Side-chain swaps in a nanobody against a Nocardia macro domain protein

The target is a macro domain-containing protein from Nocardia, possibly a single domain of it: MAYRAEETGQRGVLQSCYRRCLEVADELGALSLAVPAIATGTYGFPSDQAAGIAIATIRSTPTSVRRIRIVAFDEPTHTALANALNKAESSETRLG

The starting binder is a nanobody, numbered sequentially along its chain: EVQLVESGGGTVQPGGSLRLSCEVSGTISNIYGEGWDRQAPGKQRELVATIFSDGRIHYADSVKGRFAISRDKDKNTVYLEMNNLKPEDTAVYYCDVPQRFPRTRIYELSWGQGTQVTVSS

Predicted complex (target, then binder):
Amino acid sequence: MAYRAEETGQRGVLQSCYRRCLEVADELGALSLAVPAIATGTYGFPSDQAAGIAIATIRSTPTSVRRIRIVAFDEPTHTALANALNKAESSETRLG
Amino acid sequence: EVQLVESGGGTVQPGGSLRLSCEVSGTISNIYGEGWDRQAPGKQRELVATIFSDGRIHYADSVKGRFAISRDKDKNTVYLEMNNLKPEDTAVYYCDVPQRFPRTRIYELSWGQGTQVTVSS
Repeated sequence: MAYRAEETGQRGVLQSCYRRCLEVADELGALSLAVPAIATGTYGFPSDQAAGIAIATIRSTPTSVRRIRIVAFDEPTHTALANALNKAESSETRLG
Repeated sequence: EVQLVESGGGTVQPGGSLRLSCEVSGTISNIYGEGWDRQAPGKQRELVATIFSDGRIHYADSVKGRFAISRDKDKNTVYLEMNNLKPEDTAVYYCDVPQRFPRTRIYELSWGQGTQVTVSS
């Protein structure tokens, strides 16, 4: 299901994807997890917002996972993740 | 692999103080910052304080003026001084170290096992 880059719709889908990864890891008893950065370039979702959502969601979701690795496959995603980790826990939100 | 060991938790009365420590060891690469998260029973995990590699410091509004984060680079240890503790500060506190590994596009978020802080009379 494709979403346009609207904060409420695509933000919620990305949040759910990361939450589900952590939930499944918890159900399996995994203490570490590796995931690809969920890219939304096909759907037009900005990489900086996607990276901010990933970091904020992972940090706020209760989990027994103690280590999560996020793999960036392209330069925009790589830059966006670096920037998101360099900020004080703000997910990128244009509407405040 | 990076190892994070939190310590310093315990039980104190309201108004009391504790100092948490997080010793960082093992495989360490580009650390963007070091911080503390906490999770109270039935609540989402929340960021408490972060000290970034460039020296910037951020506190959650609920702890400003009461908590102080600091870093000892020689000991690879980050501290959280918690003063004027309140029952709502009761939680498991986790050390949080985001980093990147050289020559890869892998970003890592890591937490230790947590240390319990209980504020009760």

Binding was never measured, and all structures and outcomes here come from computational prediction.

Trial 1. Is the R100A/R105L variant, altered in CDR3, worse at binding than the reference, for now the starting design? Prediction: Yes, far worse. Binder Arg105 had a salt bridge to target Glu75 and a backbone hydrogen bond to Ala72. The nanobody now docks differently, with Leu105 bonding to the target's Ile70 backbone and Ala100 meeting Leu85, where Arg100 had grazed His78. Neither swap can be blamed individually.

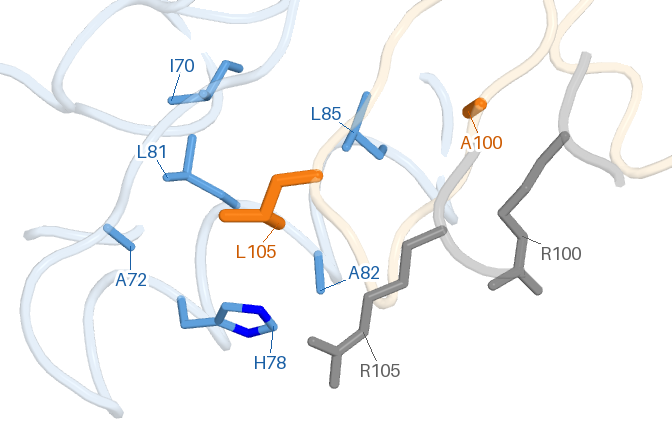
R100A/R105L near target Ile70, His78 and Leu85, with the old binder laid onto the new pose, old side chains gray, new ones orange and target residues blue. These views use one predicted model apiece and draw its polar contacts as dashes; the text follows the consensus of the predictions, so the two can differ.

Trial 2. How would you rate P98V, in CDR3, as a change to binding? Prediction: Beneficial, most likely. Binder Pro98 only brushed target Arg59 and Leu85, whereas valine rests against Leu85, as binder Phe52 now does too. Better cover for this helical leucine probably outweighs losses elsewhere, including binder Leu109's contact with target Ile58. The variant becomes the reference.

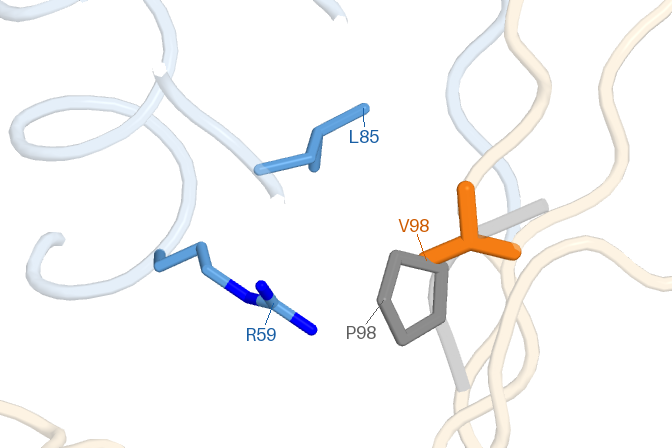
P98V beside target Arg59 and Leu85.

Trial 3. How does L109D/S110D, in CDR3, stack up against the reference on binding? Prediction: Far behind it. No reliable docking emerges. Binder Leu109 had paired its backbone with target strand residue Ile68, while Ser110 skimmed Arg66 and Arg67. Aspartates might seem to suit those arginines, but they generally favor strand structure poorly.

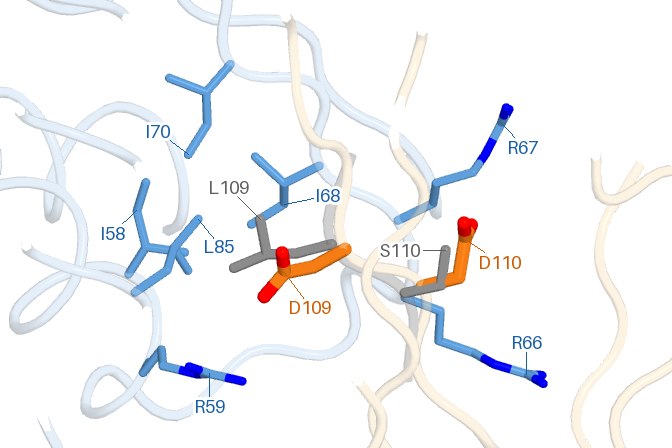
L109D/S110D laid onto the earlier pose, near target Arg66, Arg67 and Ile68.

Trial 4. Does L109E bind less well than the reference? Prediction: Yes, much less well. Again the model cannot place the binder with confidence, so an acid at 109 is enough alone. The position lies near target Ile58, Ile68 and Ile70, where burying a charge is probably costly.

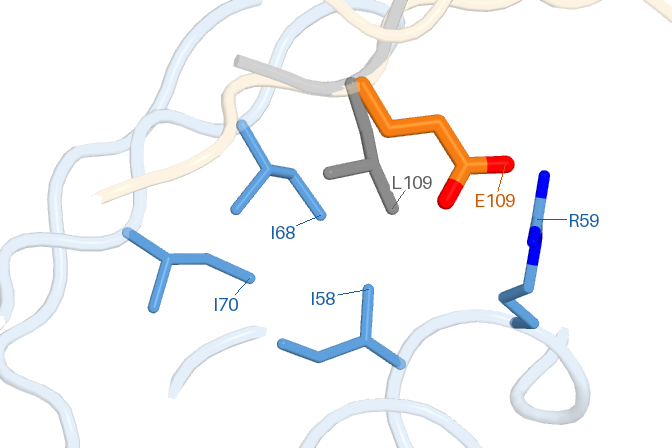
L109E laid onto the earlier pose, near target Ile58, Ile68 and Ile70.

Trial 5. What is your rating of R105H for binding? Prediction: Harmful, most likely. Histidine keeps the backbone bond to target Ala72 and the contacts with Asp74 and His78, but the salt bridge to Glu75 becomes a hydrogen bond. Binder Arg56 also lets go of target Asp74's distant neighbor on the interface, Asn86. A rigid polar ring may simply fit this site less well.

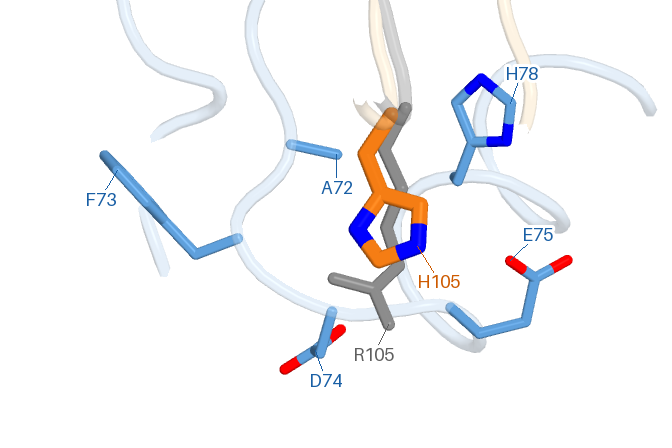
R105H beside target Ala72, Asp74, Glu75 and His78.

Trial 6. Where does Y107W, in CDR3, stand against the reference on binding? Prediction: Roughly level. Like binder Tyr107, tryptophan pairs with the backbone of target Ile70 and lies along helix residues His78, Leu81, Ala82 and Leu85. It adds a hydrogen bond to His78, while binder Phe52 slips off Leu85. There seems to be room for a larger ring, but tyrosine stays.

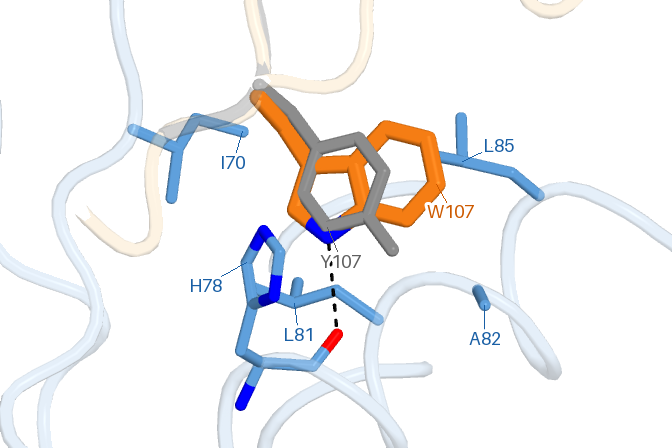
Y107W against target Ile70, His78, Leu81 and Leu85.

Trial 7. Is E108K, in CDR3, a weaker binder than the reference? Prediction: Yes, far weaker. Binder Glu108 formed salt bridges with Arg67 and Arg69 on the target's strand, and with lysine no dependable pose is found. Reversing the charge likely turns attraction into repulsion.

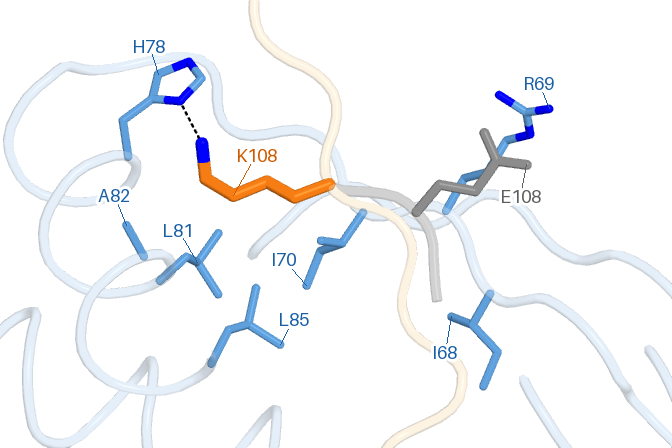
E108K with target Ile68, Arg69 and Ile70.

Trial 8. How do you rate F101N/R105K, in CDR3, for binding? Prediction: Very harmful, most likely. Lys105 keeps the positive charge yet loses both the Glu75 salt bridge and the Ala72 backbone bond to the target, merely grazing His78. Asn101 gives up phenylalanine's faint touch on that histidine. Charge alone seems insufficient at 105, though either swap could be responsible.

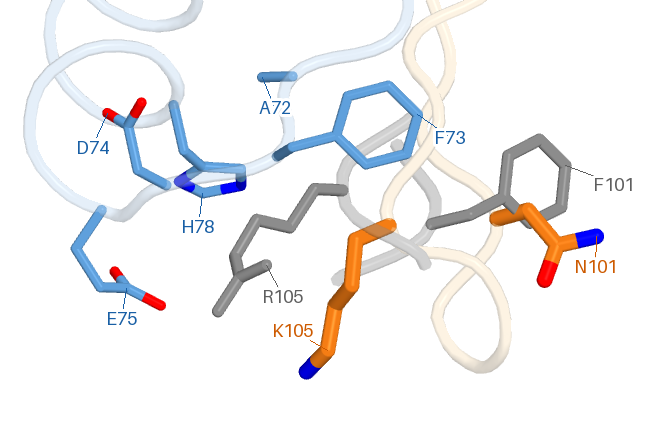
F101N/R105K near target Ala72, Glu75 and His78.

Trial 9. How does H58N/R105L, in CDR2 and CDR3, compare with the reference on binding? Prediction: Ahead of it. Binder Asn58 trades histidine's contact with target Ala88 for a hydrogen bond to the Asn86 backbone. Leu105 keeps the Ala72 backbone bond and nestles against Asp74, Glu75 and His78, while binder Ile106 gains a backbone bond to His78. The Glu75 salt bridge thus looks dispensable, and trial 1's loss may reflect R100A or the different background. Credit cannot be divided, and both swaps enter the reference.

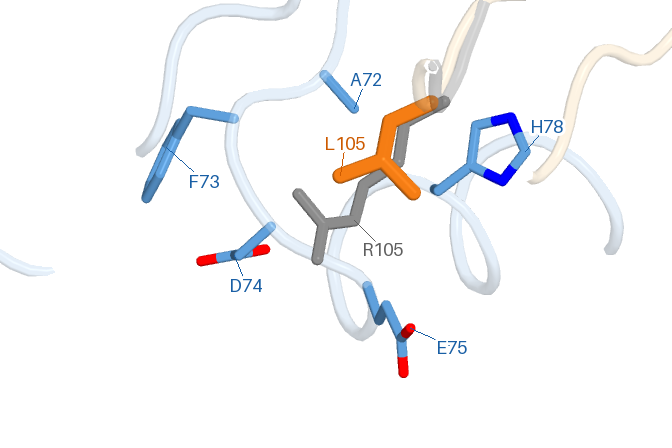
R105L beside target Ala72, Asp74, Glu75 and His78.

Trial 10. Is R100L/Y107F worse at binding than the reference? Prediction: No, they are comparable. Binder Leu100 retains arginine's contact with target His78 and adds Ala82. Phe107, lacking the hydroxyl, loses the bond to the His78 backbone and settles among target Ile55, Ile70, Leu81 and Leu85. Nonpolar contact may offset the missing bond. Neither swap is kept.

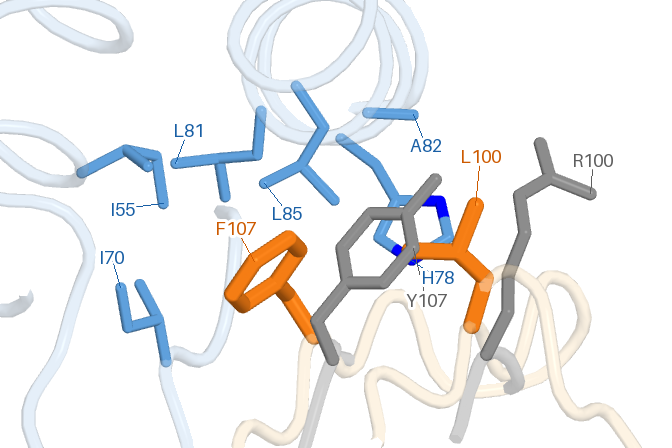
R100L/Y107F among target Ile55, Ile70, His78 and Leu85.

Trial 11. How would you rate F52T/P102S, in CDR2 and CDR3, for binding? Prediction: Probably harmful. Binder Phe52 spanned target Leu85 and Asn86, but the smaller threonine reaches only Asn86. Ser102 skims target His78 just as proline did. Uncovering Leu85 may contribute, as may loosening the loop by removing its proline.

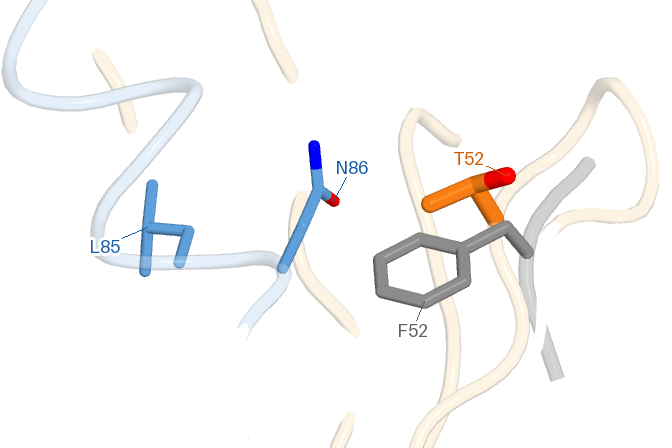
F52T beside target Leu85 and Asn86.

Trial 12. How does F101D/Y107F stack up against the reference on binding? Prediction: Behind it. Binder Phe107 stays on the target helix but loses the bond to the His78 backbone, and Asp101 grazes His78 much as phenylalanine did. Since Y107F was tolerated alongside R100L, suspicion falls on the aspartate, although its contacts offer no reason.

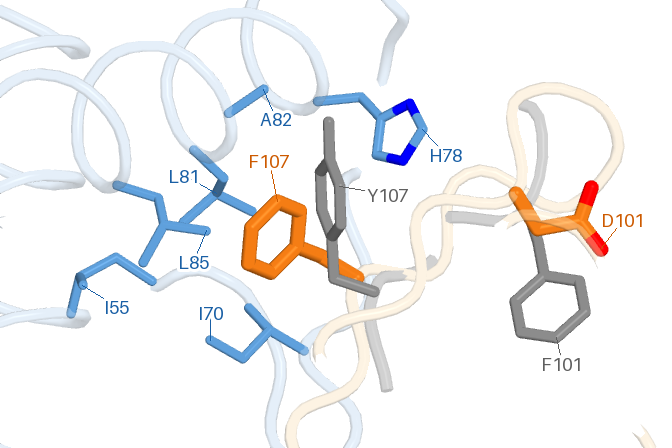
F101D/Y107F near target Ile70, His78, Leu81 and Leu85.

Trial 13. Is Y107W, made on the present reference, worse at binding? Prediction: No, about the same. Tryptophan again preserves tyrosine's contacts with target Ile70 and the helix, and adds a hydrogen bond to His78. That extra bond appears to buy little, and the reference stands.

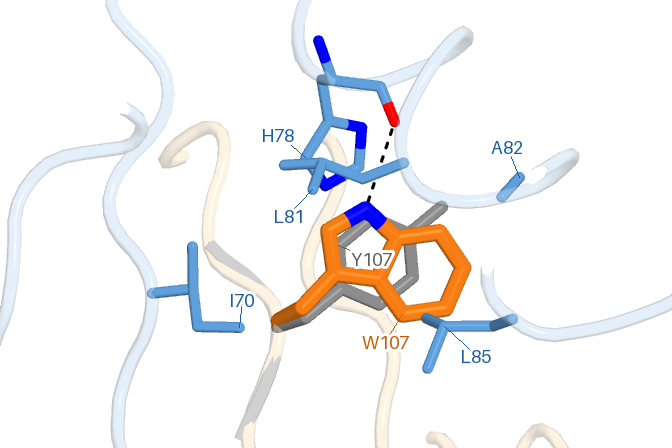
Y107W beside target His78, Leu81, Ala82 and Leu85.

Trial 14. What rating does F52Q/N58E, in CDR2, earn for binding? Prediction: Harmful, most likely. Binder Gln52 touches target Asn86 but leaves Leu85, and Glu58 loses asparagine's bond to the Asn86 backbone. Both polar replacements for Phe52 have given up Leu85, which suggests a nonpolar ring suits the spot, though neither was tried alone.

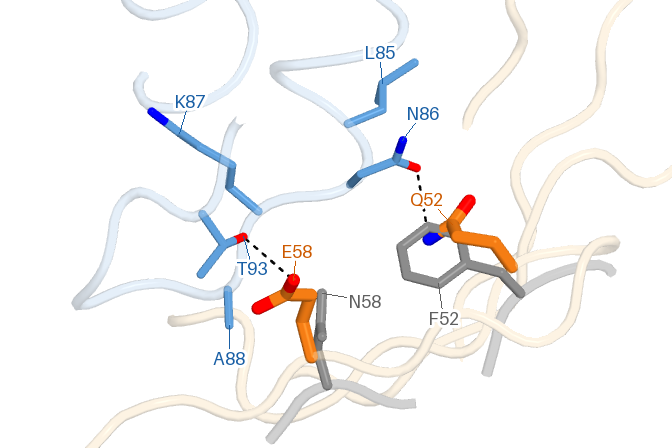
F52Q/N58E near target Leu85, Asn86 and Ala88.

Trial 15. Where does G33S/T104R, in CDR1 and CDR3, stand against the reference on binding? Prediction: Roughly level. Binder position 33 has no lasting target contact before or after. Thr104 had none either, and its replacement brings a positive charge near target Arg69, perhaps tolerated because a flexible arginine can turn toward water. The swaps are dropped.

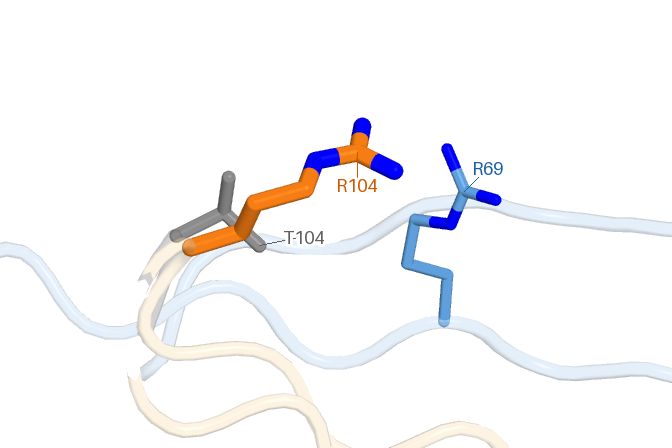
T104R near target Arg69.

Trial 16. Does P102R/E108P bind less well than the reference? Prediction: Yes, far less well. No trustworthy docking is found. Binder Pro102 only brushed target His78, so the likelier cause is at 108, where proline removes the salt bridges to target Arg67 and Arg69 and may distort the paired strand.

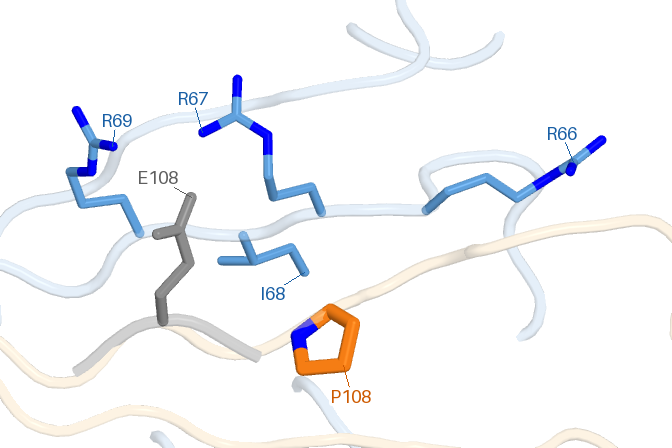
E108P laid onto the earlier pose, beside target Arg67 and Arg69.

Trial 17. How do you rate Y32P/L105V, in CDR1 and CDR3, for binding? Prediction: Very harmful, most likely. Binder Pro32 cannot make tyrosine's hydrogen bond to target Asn86. Val105 holds on to target Ala72 but falls short of Asp74, Glu75 and His78, and binder Ile106 loses its bond to His78. Either swap could account for the drop.

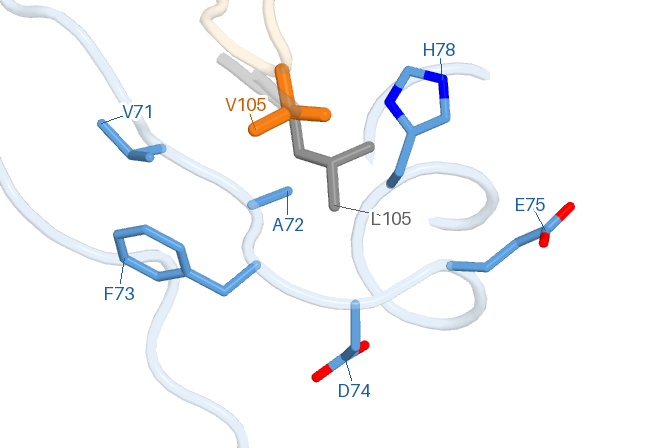
L105V near target Ala72, Asp74, Glu75 and His78.

Trial 18. How does F101D alone compare with the reference on binding? Prediction: Far behind it. Binder Phe101 scarcely met target His78, and aspartate makes no steady contact. Farther away, framework Gln39 loses target Pro62, and framework Arg45 loses its bonds to Ser60 and Thr63. Local contacts explain neither this nor the milder loss with Y107F present; the phenylalanine may help shape CDR3.

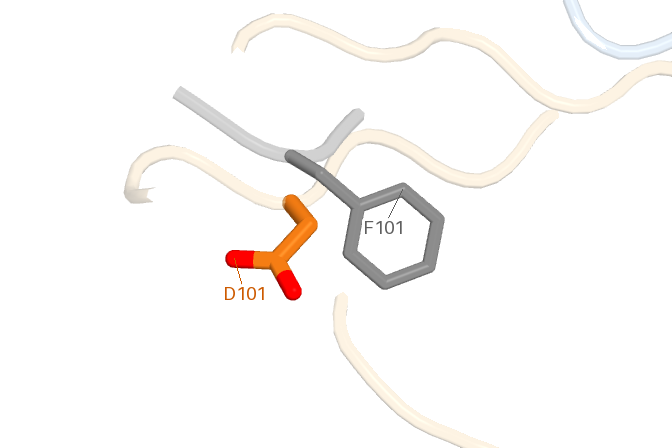
F101D, with no target residue close enough to be drawn.

Trial 19. Is D96Y/L109G, in CDR3, worse at binding than the reference? Prediction: Yes, far worse. Binder Tyr96 leans on target Arg59 but cannot replace aspartate's salt bridge. Gly109 keeps the backbone bond to target Ile68, yet has no side chain and may make the strand too flexible. The two effects cannot be separated.

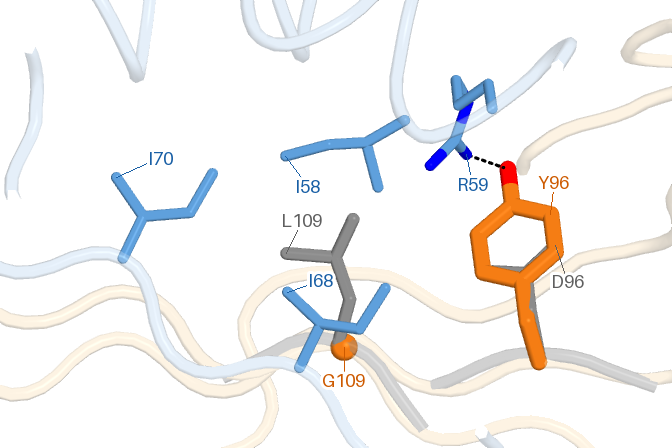
D96Y/L109G near target Ile58, Arg59 and Ile68.

The best design overall carries H58N/P98V/R105L and is predicted to bind better than the start, with a confidently modelled interface: EVQLVESGGGTVQPGGSLRLSCEVSGTISNIYGEGWDRQAPGKQRELVATIFSDGRINYADSVKGRFAISRDKDKNTVYLEMNNLKPEDTAVYYCDVVQRFPRTLIYELSWGQGTQVTVSS

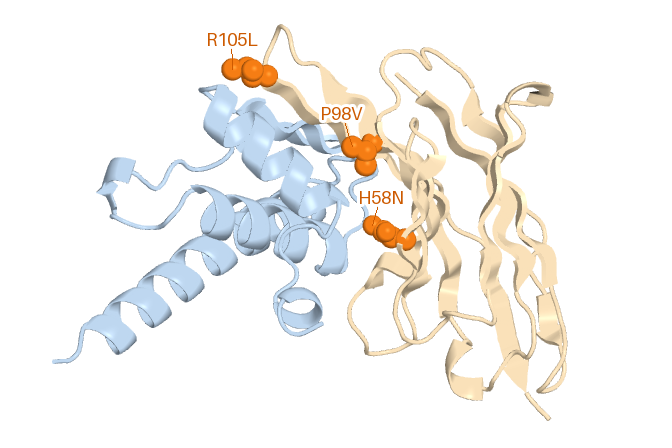
The final complex, with the target pale blue, the binder pale orange and the side chains that differ from the start as orange spheres.

The predictions favor a binder whose residues 105, 107, 109 and 111 pair their backbones with target Ala72, Ile70, Ile68 and Arg66. Along this stretch they favor leucine at 105, an aromatic ring at 107 against the target helix, glutamate at 108 for target Arg67 and Arg69, and leucine at 109. Nearby, valine at binder 98 and phenylalanine at 52 cover target Leu85. On evidence from paired swaps only, they also favor binder Asp96 for target Arg59, and binder Tyr32 and Asn58 as hydrogen-bond partners for target Asn86.

The clearest things to avoid in the binder are lysine at 108, an acid at 109, histidine at 105 and aspartate at 101, even though that last position hardly meets the target. Proline at 108, glycine at 109, lysine or valine at 105 and polar residues at 52 are also suspect, although each was tried only with another swap.